# Mutating an antibody Fv against a Lacticaseibacillus helix-turn-helix protein

Target, a helix-turn-helix domain-containing protein from Lacticaseibacillus: MMLSLKDVREKRGYTQPELAEKVGVSQSLISQMEQGKKNGSVSTNMKLATFLGVSVEAILHGPKFTQSNNEKQEAKR

Starting antibody Fv: VH: QVQLVESGGGVVQPGRSLRLSCAASGFTFSSYNMHWVRQTPDRGLEWVAIISKSGSFKFYADSVKGRFTISRDNYKNTLYLQMNSLRAEDTAVYFCARVLPRRDPSTGLAYWGQGTLVTVSS VL: DIQMTQSPSTLSASVGDRVTITCRASQSINNWLAWYQQKPGKAPKLLIYKVSSLHTGVPSRFSGSGSGTEFTLTISGLQPDDFVTYYCLQDHGSSTFGQGTKVEIK

Here is the predicted structure of the unmutated complex.
């Protein structure tokens, strides 16, 4: 199951401000990226991928909303 | 002093349910992600589940997905594992564990409880 | 889940020996790997996190290395208390332990 940016951040134990500080961007950008409203720059996405230990594809193309793997509804129609 | 104390283990029949608790003290419980890990003599250590500090993110090993539910009560400083539809292969010592106290990303489970034994047999 | 293959399952050695234990991941886990020690009847103890970072209080004879899919725990100069079981743990995405390595006195 592919994790969203929000899920990966929470798995690593970061708040939005902490992650923003680590990658050198605003908390607002992190929040908007997690909501799917903005994409980060190439540089920002690479820093996120490296720092969180995921692929750049997971940052760019990860699901907008994910549920925990036990709370996910079965295939919705 | 960080302390984690598991309880609620016991002997149960297959198909039954059991709820484990982990009482936490000596640290700000709500600031840390928490894990359950189990162990058998023949299979060694097996990671079971993680819950984020707020409780909003939960993730499970494939072997327990759909049957086990991790939860926490940050007011009571207690971590829970609800185990439904228990099977013989769920027989193990269950540990709760806390991550390292660092702000950097961390994979370390630095603090562990003593474990509680769950036996599932006919 | 990412599979972790730990080898060897059992290792016989003498006090003072230098030994290595290997974990291989079924796909890249970057540097999200930790090593644990477990004495009989006790909970696991964290030795190393992020491949090579020693946890507080762990003796310097323990070291870790590797990246991507292959990782090694090295114990330089085995001591009597080191003849116990060791596990690796990956935490890239999900979390998965290796099967364990029991270090036995020869």
């Amino acid at each position: 199951m592919m994790l969203s940016l929000k899920d990966v951040r929470e798995k690593r134990g970061y708040t939005q401000p902490e992650l923003a500080e680590k990658v050198g961007v605003s908390q607002s950008l992190i929040s908007q990226m997690e909501q799917g409203k903005k994409n980060g720059s190439v540089s920002t996405n690479m820093k996120l991928a490296t720092f969180l230990g995921v692929s750049v594809e997971a940052i760019l193309h990860g699901p907008k909303f994910t549920q925990s793997n036990n709370e996910k509804q079965e295939a919705k129609r | 002093q960080v302390q984690l104390v598991e309880s609620g283990g016991g002997v149960v029949q297959p198909g039954r349910s059991l709820r484990l608790s982990c009482a936490a003290s000596g640290f700000t419980f709500s600031s840390y992600n928490m894990h359950w890990v189990r162990q058998t003599p023949d299979r060694g250590l097996e990671w079971v589940a993680i819950i984020s500090k707020s409780g909003s993110f939960k993730f499970y090993a494939d072997s327990v997905k759909g049957r086990f539910t991790i939860s926490r009560d940050n007011y009571k400083n207690t971590l829970y594992l609800q185990m439904n539809s228990l099977r013989a292969e769920d027989t193990a010592v269950y540990f709760c564990a806390r991550v390292l106290p660092r702000r950097d990303p961390s994979t370390g489970l630095a603090y562990w409880g003593q474990g509680t034994l769950v036996t599932v047999s006919s | 889940d990412i599979q972790m293959t730990q080898s060897p399952s059992t290792l016989s050695a003498s006090v003072g020996d230098r030994v290595t234990i290997t974990c291989r991941a079924s796909q890249s886990i970057n540097n999200w790997l930790a090593w644990y020690q477990q004495k009989p009847g006790k909970a696991p103890k964290l030795l190393i996190y992020k491949v090579s970072s020693l946890h507080t209080g762990v003796p310097s004879r323990f070291s870790g290395s590797g990246s991507g899919t292959e990782f090694t725990l090295t114990i330089s100069g085995l001591q009597p208390d080191d003849f116990v079981t060791y596990y690796c743990l990956q935490d890239h995405g999900s979390s998965t332990f290796g099967q364990g390595t029991k270090v036995e006195i020869k």

Residues marked VH or VL belong to the antibody and are numbered sequentially along each chain; unmarked residues belong to the target. The site centered on helical residues Glu10, Lys11 and Arg12 and the loop residues Gly13 and Tyr14, with Leu3, Glu18, Phe51 and Gly53 around them. The starting Fv also reached Ser68 and Asn69, toward the C-terminus.

All structures and binding effects were predicted from computer-generated interfaces, not measured. Each trial was compared with the working design, the best obtained up to that point.

## Trial 1: VH Asn33Lys/Ser52Arg

VH Asn33Lys/Ser52Arg was predicted to weaken binding greatly. In CDR-H1, VH Asn33 had hydrogen-bonded to the backbone of Glu10 and Lys11, while VH Ser52 in CDR-H2 had bonded to Glu10. Long, positive side chains may have fitted poorly beside Lys11, but the variant could not be placed reliably enough to tell.

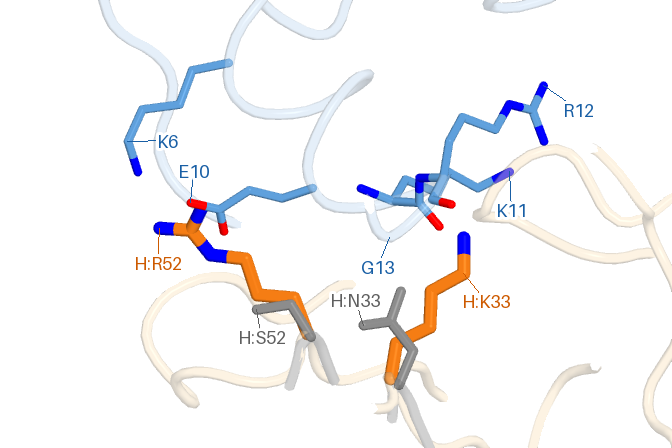
VH Asn33Lys/Ser52Arg laid onto the earlier pose near Glu10 and Lys11, with old side chains gray, new ones orange and target residues blue. Each close-up shows one of several predicted models, with close polar atoms joined by dashes; the text goes by what most predictions agree on, which may be fewer bonds.

## Trial 2: VH Lys58Ala, VL Trp32Arg

Predicted affinity fell with VH Lys58Ala/VL Trp32Arg. VL Trp32 in CDR-L1 had rested against Arg12 and Gly53. Arginine kept those contacts but brought positive charge close to Arg12, a plausible penalty. The backbone hydrogen bond from VH 58 to Ser68 also disappeared, and the pose shifted.

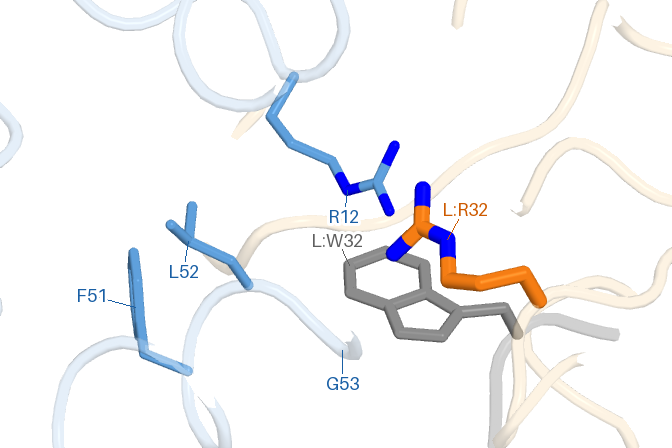
VL Trp32Arg beside Arg12, Phe51, Leu52 and Gly53.

## Trial 3: VH Lys58Thr/Thr107Asp

VH Lys58Thr/Thr107Asp came out behind in the prediction. In CDR-H3, VH Thr107 had only grazed Arg12, whereas aspartate formed salt bridges with Lys11 and Arg12. VH 58 again lost its bond to Ser68. That loss, or the cost of stripping water from the carboxylate, may have outweighed the new charge pairing.

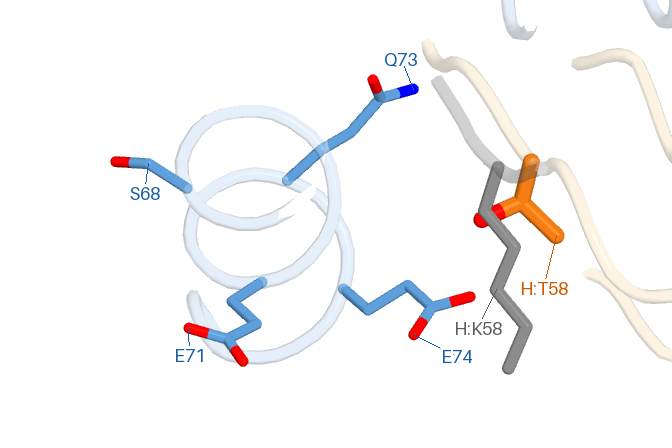
VH Lys58Thr with Ser68, Glu71, Gln73 and Glu74.

## Trial 4: VH Phe57His/Phe59Asn

VH Phe57His/Phe59Asn scored far below the working design. In CDR-H2, VH Phe57 had lain across Leu3, Asp7, Glu10 and Lys11, and VH Phe59 against Leu3 and Asn69. No dependable pose emerged for the variant. Making both residues polar probably removed useful nonpolar packing.

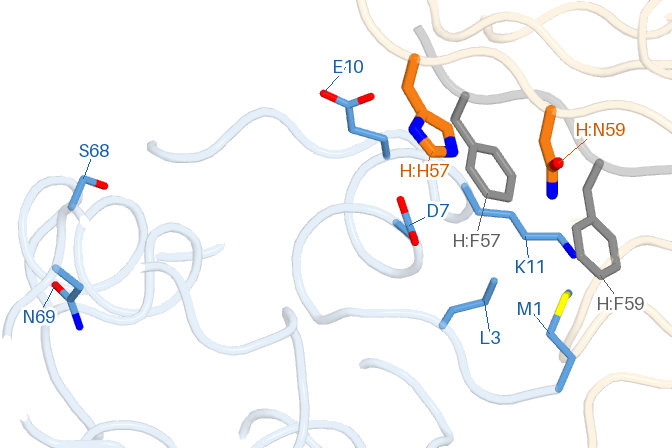
VH Phe57His/Phe59Asn near Leu3, Asp7, Glu10, Lys11 and Asn69.

## Trial 5: VH Ser56Asn, VL Gly93Ile

With VH Ser56Asn/VL Gly93Ile, predicted affinity rose. In CDR-L3, VL Gly93 had offered only a backbone bond to Lys11; isoleucine instead packed against hydrophobic Leu3, a likely benefit. VH 56 lost its hydrogen bond to Glu10, but VH Ser54 gained one. VH Phe59 left Leu3, and contacts from VH Lys58 and Tyr60 to Ser68 and Asn69 lapsed. Both mutations were carried forward.

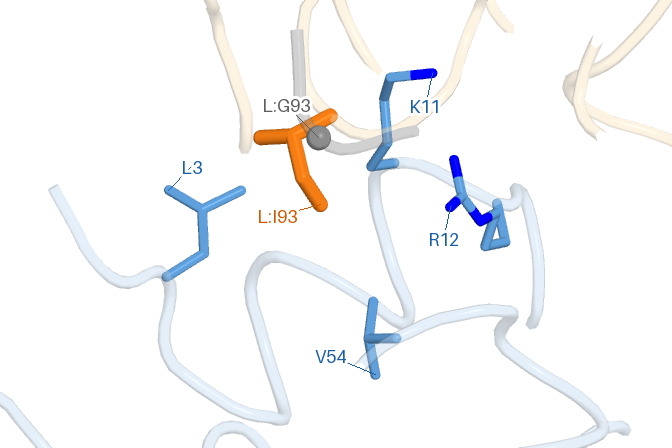
VL Gly93Ile with Leu3, Lys11, Arg12 and Val54.

## Trial 6: VH Ser54Val

VH Ser54Val was predicted to weaken binding. Valine lacks the hydroxyl through which this CDR-H2 serine had bonded to Glu10, and it made no stable contact. VH Ser52 lost its bond to Glu10 too, although VH Asn56 gained one. This single mutation suggested that the carboxylate was best served by the neighboring serines.

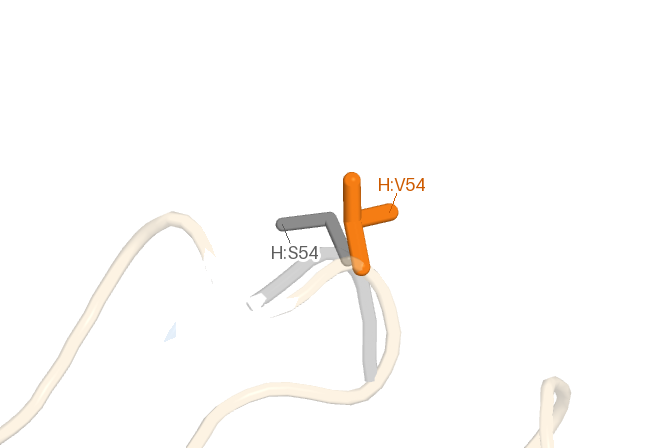
VH Ser54Val, with the old binder laid onto the new pose and no target residue close enough to draw.

## Trial 7: VH Phe59Leu, VL His92Tyr

The pair VH Phe59Leu/VL His92Tyr came out ahead in the prediction. In CDR-L3, VL His92 had bonded to the backbone of Gly53. The longer tyrosine packed against Val54 and bonded to the backbone of Ser55, while keeping the main-chain bond to Arg12. VH 59 lost its contact with Met1, so tyrosine seemed the likelier source of the gain. Both mutations entered the working design.

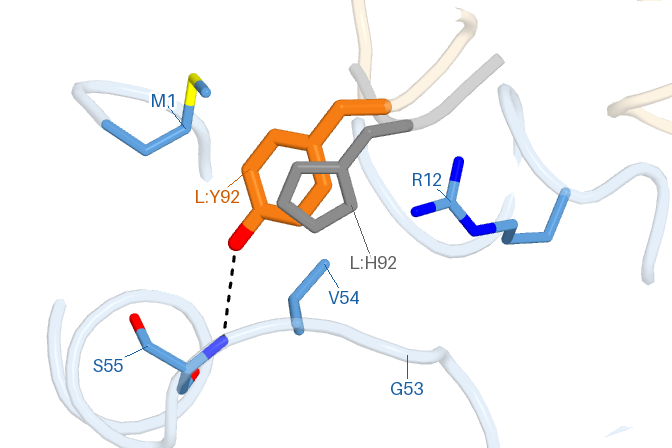
VL His92Tyr beside Arg12, Gly53, Val54 and Ser55.

## Trial 8: VH Arg102Glu

VH Arg102Glu left predicted affinity essentially unchanged. The CDR-H3 arginine had formed a salt bridge with Glu18, whereas glutamate merely brushed Gly13 and Tyr14. The bridge apparently contributed little, as is common for charge pairs exposed to water. Arginine was retained.

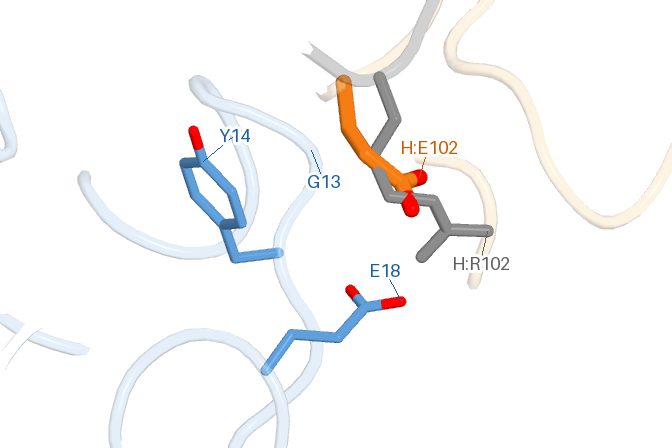
VH Arg102Glu near Gly13, Tyr14 and Glu18.

## Trial 9: VH Asn33Leu/Ser52Thr

VH Asn33Leu/Ser52Thr scored below the working design. Threonine preserved both the hydrogen bond and the packing of VH 52 against Glu10. Leucine touched Lys11 but could not reproduce the bonds from the VH Asn33 amide to the backbone of Glu10 and Lys11, which made it the more probable cause.

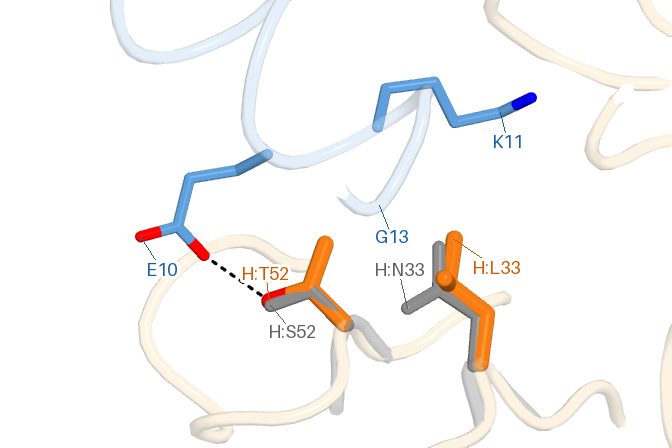
VH Asn33Leu/Ser52Thr near Glu10, Lys11 and Gly13, with the old binder laid onto the new pose.

## Trial 10: VH Lys53Pro, VL Tyr92His

Predicted affinity fell sharply with VH Lys53Pro/VL Tyr92His. VH Lys53 had bonded to the Gly13 backbone and paired with Glu18. Proline did neither, and may have distorted CDR-H2, since VH Ile50 and Ser54 also lost contacts. Histidine at VL 92 returned to Gly53, giving up Val54 and Ser55. Either mutation could have contributed.

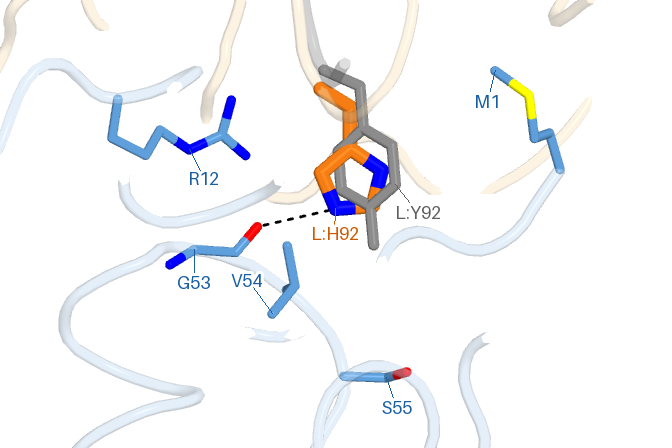
VL Tyr92His with Arg12, Gly53, Val54 and Ser55.

## Trial 11: VH Arg102Phe, VL Ile93Gly

VH Arg102Phe/VL Ile93Gly was predicted to weaken binding. Phenylalanine exchanged the Glu18 salt bridge for packing against Arg12 and Gly13. VL Ile93 had by now covered Met1 as well as Leu3, and glycine kept only its backbone bond to Lys11. Because the bridge had seemed dispensable in trial 8, the lost hydrophobic contact was the better explanation.

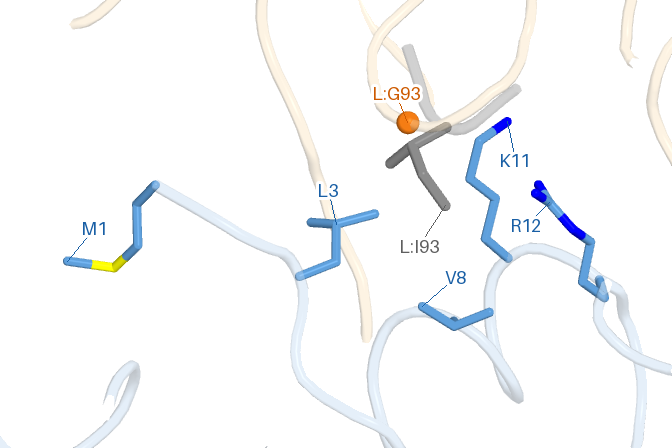
VL Ile93Gly near Met1, Leu3, Val8 and Lys11.

## Trial 12: VH Asn56Gln

VH Asn56Gln scored level with the working design and was not kept. Asparagine had scarcely reached Glu10; glutamine, one methylene longer, packed against Lys6 and hydrogen-bonded to it. A bond to a flexible lysine at the rim may gain little over bonds to water.

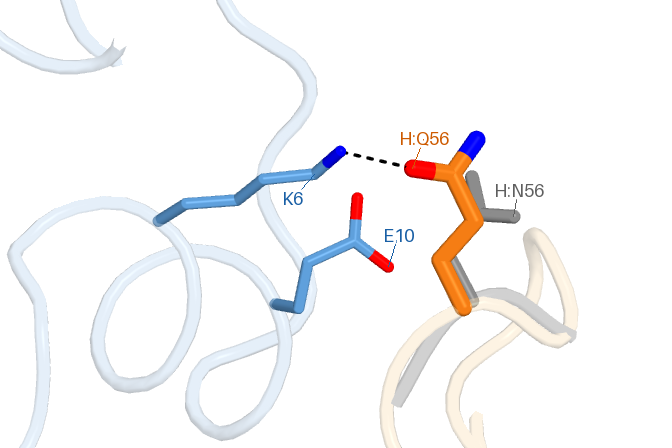
VH Asn56Gln with Lys6 and Glu10.

## Trial 13: VH Asn56Thr, VL Trp32Pro

The prediction placed VH Asn56Thr/VL Trp32Pro behind the working design. Threonine gained a hydrogen bond to Glu10, but VH Ser54 lost its own. Proline gave up the tryptophan's packing on Arg12 and Gly53 and its bond to the Gly53 backbone. The pose shifted, and new bonds from VL Asp91 to Arg12 apparently could not make up for the missing aromatic face.

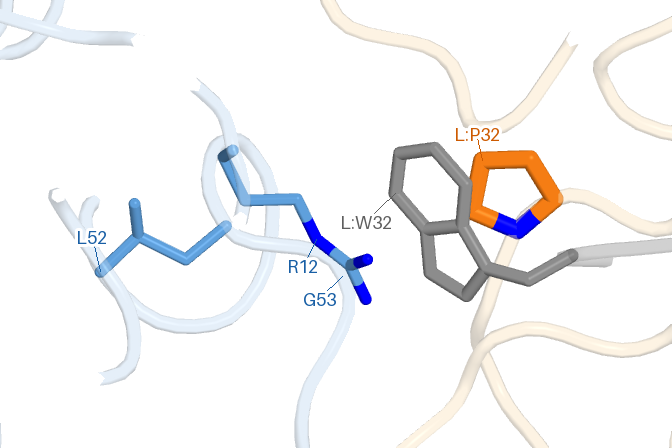
VL Trp32Pro beside Arg12, Leu52 and Gly53.

## Trial 14: VH Ser106Thr

VH Ser106Thr made no appreciable difference to predicted affinity. The CDR-H3 serine had only skimmed Lys11, and threonine held no lasting contact, although VH Pro105 gained one with Phe51. The position appeared peripheral, and serine stayed.

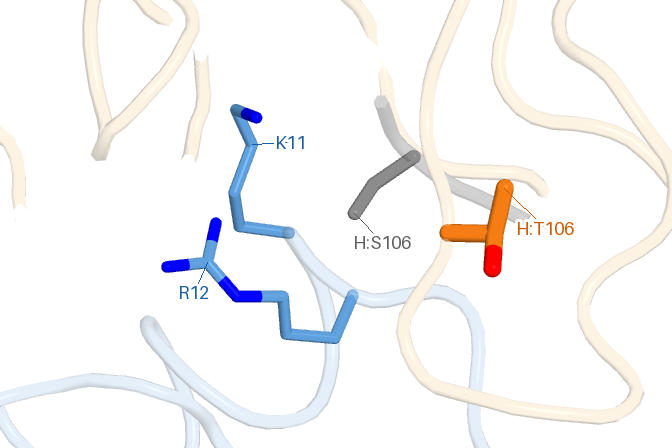
VH Ser106Thr near Lys11 and Arg12.

## Trial 15: VH Ile50Arg, VL Ile93Leu

VH Ile50Arg/VL Ile93Leu came out far behind in the prediction. VH Ile50 had packed against Lys11. Arginine did so too and bonded to its backbone, but set one positive charge beside another, probably the main cost. Leucine at VL 93 kept Leu3 while losing Met1 and the backbone bond to Lys11, which may have added to it.

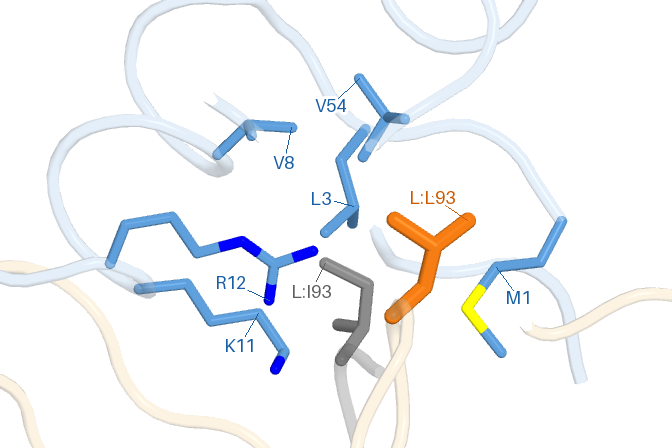
VL Ile93Leu with Met1, Leu3, Lys11 and Arg12.

## Trial 16: VL Trp32Phe

VL Trp32Phe was predicted to strengthen binding and was kept. Phenylalanine still packed on Arg12 and Gly53, though without the hydrogen bond to Gly53, and VL Tyr92 lost its bond to Ser55. Meanwhile VH Arg102 gained packing and a hydrogen bond at Arg12, and VH Pro105 met Phe51. The smaller ring may have let CDR-H3 settle more closely.

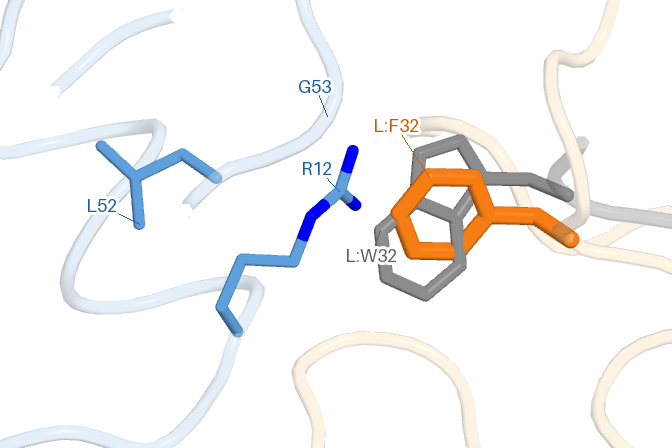
VL Trp32Phe beside Arg12, Leu52 and Gly53.

## The resulting design

The best design overall was: VH: QVQLVESGGGVVQPGRSLRLSCAASGFTFSSYNMHWVRQTPDRGLEWVAIISKSGNFKLYADSVKGRFTISRDNYKNTLYLQMNSLRAEDTAVYFCARVLPRRDPSTGLAYWGQGTLVTVSS VL: DIQMTQSPSTLSASVGDRVTITCRASQSINNFLAWYQQKPGKAPKLLIYKVSSLHTGVPSRFSGSGSGTEFTLTISGLQPDDFVTYYCLQDYISSTFGQGTKVEIK

It carried VH Ser56Asn/Phe59Leu and VL Trp32Phe/His92Tyr/Gly93Ile, and in the prediction it scored far above the starting Fv. In its confidently modelled interface, VH Leu59 touched Met1, and the contacts with Ser68 and Asn69 were absent.

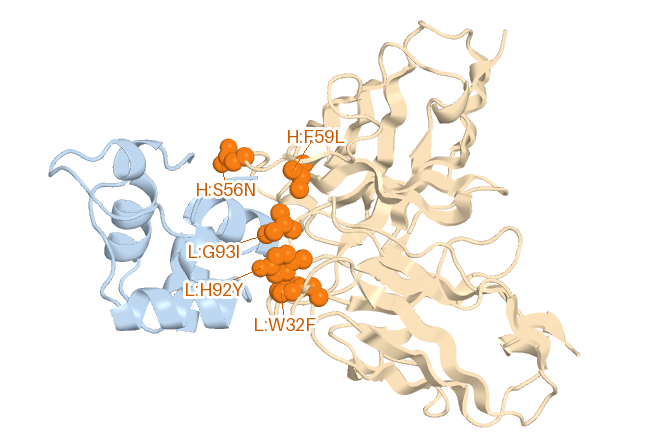
The final complex, with the target pale blue, the binder pale orange and side chains that differ from the start shown as orange spheres.

## What the target wants from a binder

The predictions favored short polar side chains around Glu10: VH Asn33 for the backbone, and VH Ser52 and Ser54 for the carboxylate. Lys11 was held by nonpolar VH Ile50 and Phe57 and a salt bridge from VL Asp91, while VH Lys53 bridged Gly13 and Glu18. VL Asp91 was never varied, nor was VH Pro105, which covered Tyr14 and Phe51.

Over Arg12 and Gly53, the models preferred an aromatic residue at VL 32, with phenylalanine ahead of tryptophan, the only improvement traced to a single mutation. Paired mutations pointed to tyrosine at VL 92 against Val54 and isoleucine at VL 93 against Leu3. VH 56, 102 and 106 tolerated some change.

The predictions argued against new positive charge beside Lys11 or Arg12, proline at VH 53 or VL 32, making both VH 57 and 59 polar, and replacing the hydrogen-bonding groups around Glu10 with hydrocarbon. An added salt bridge or rim hydrogen bond did not ensure a predicted gain.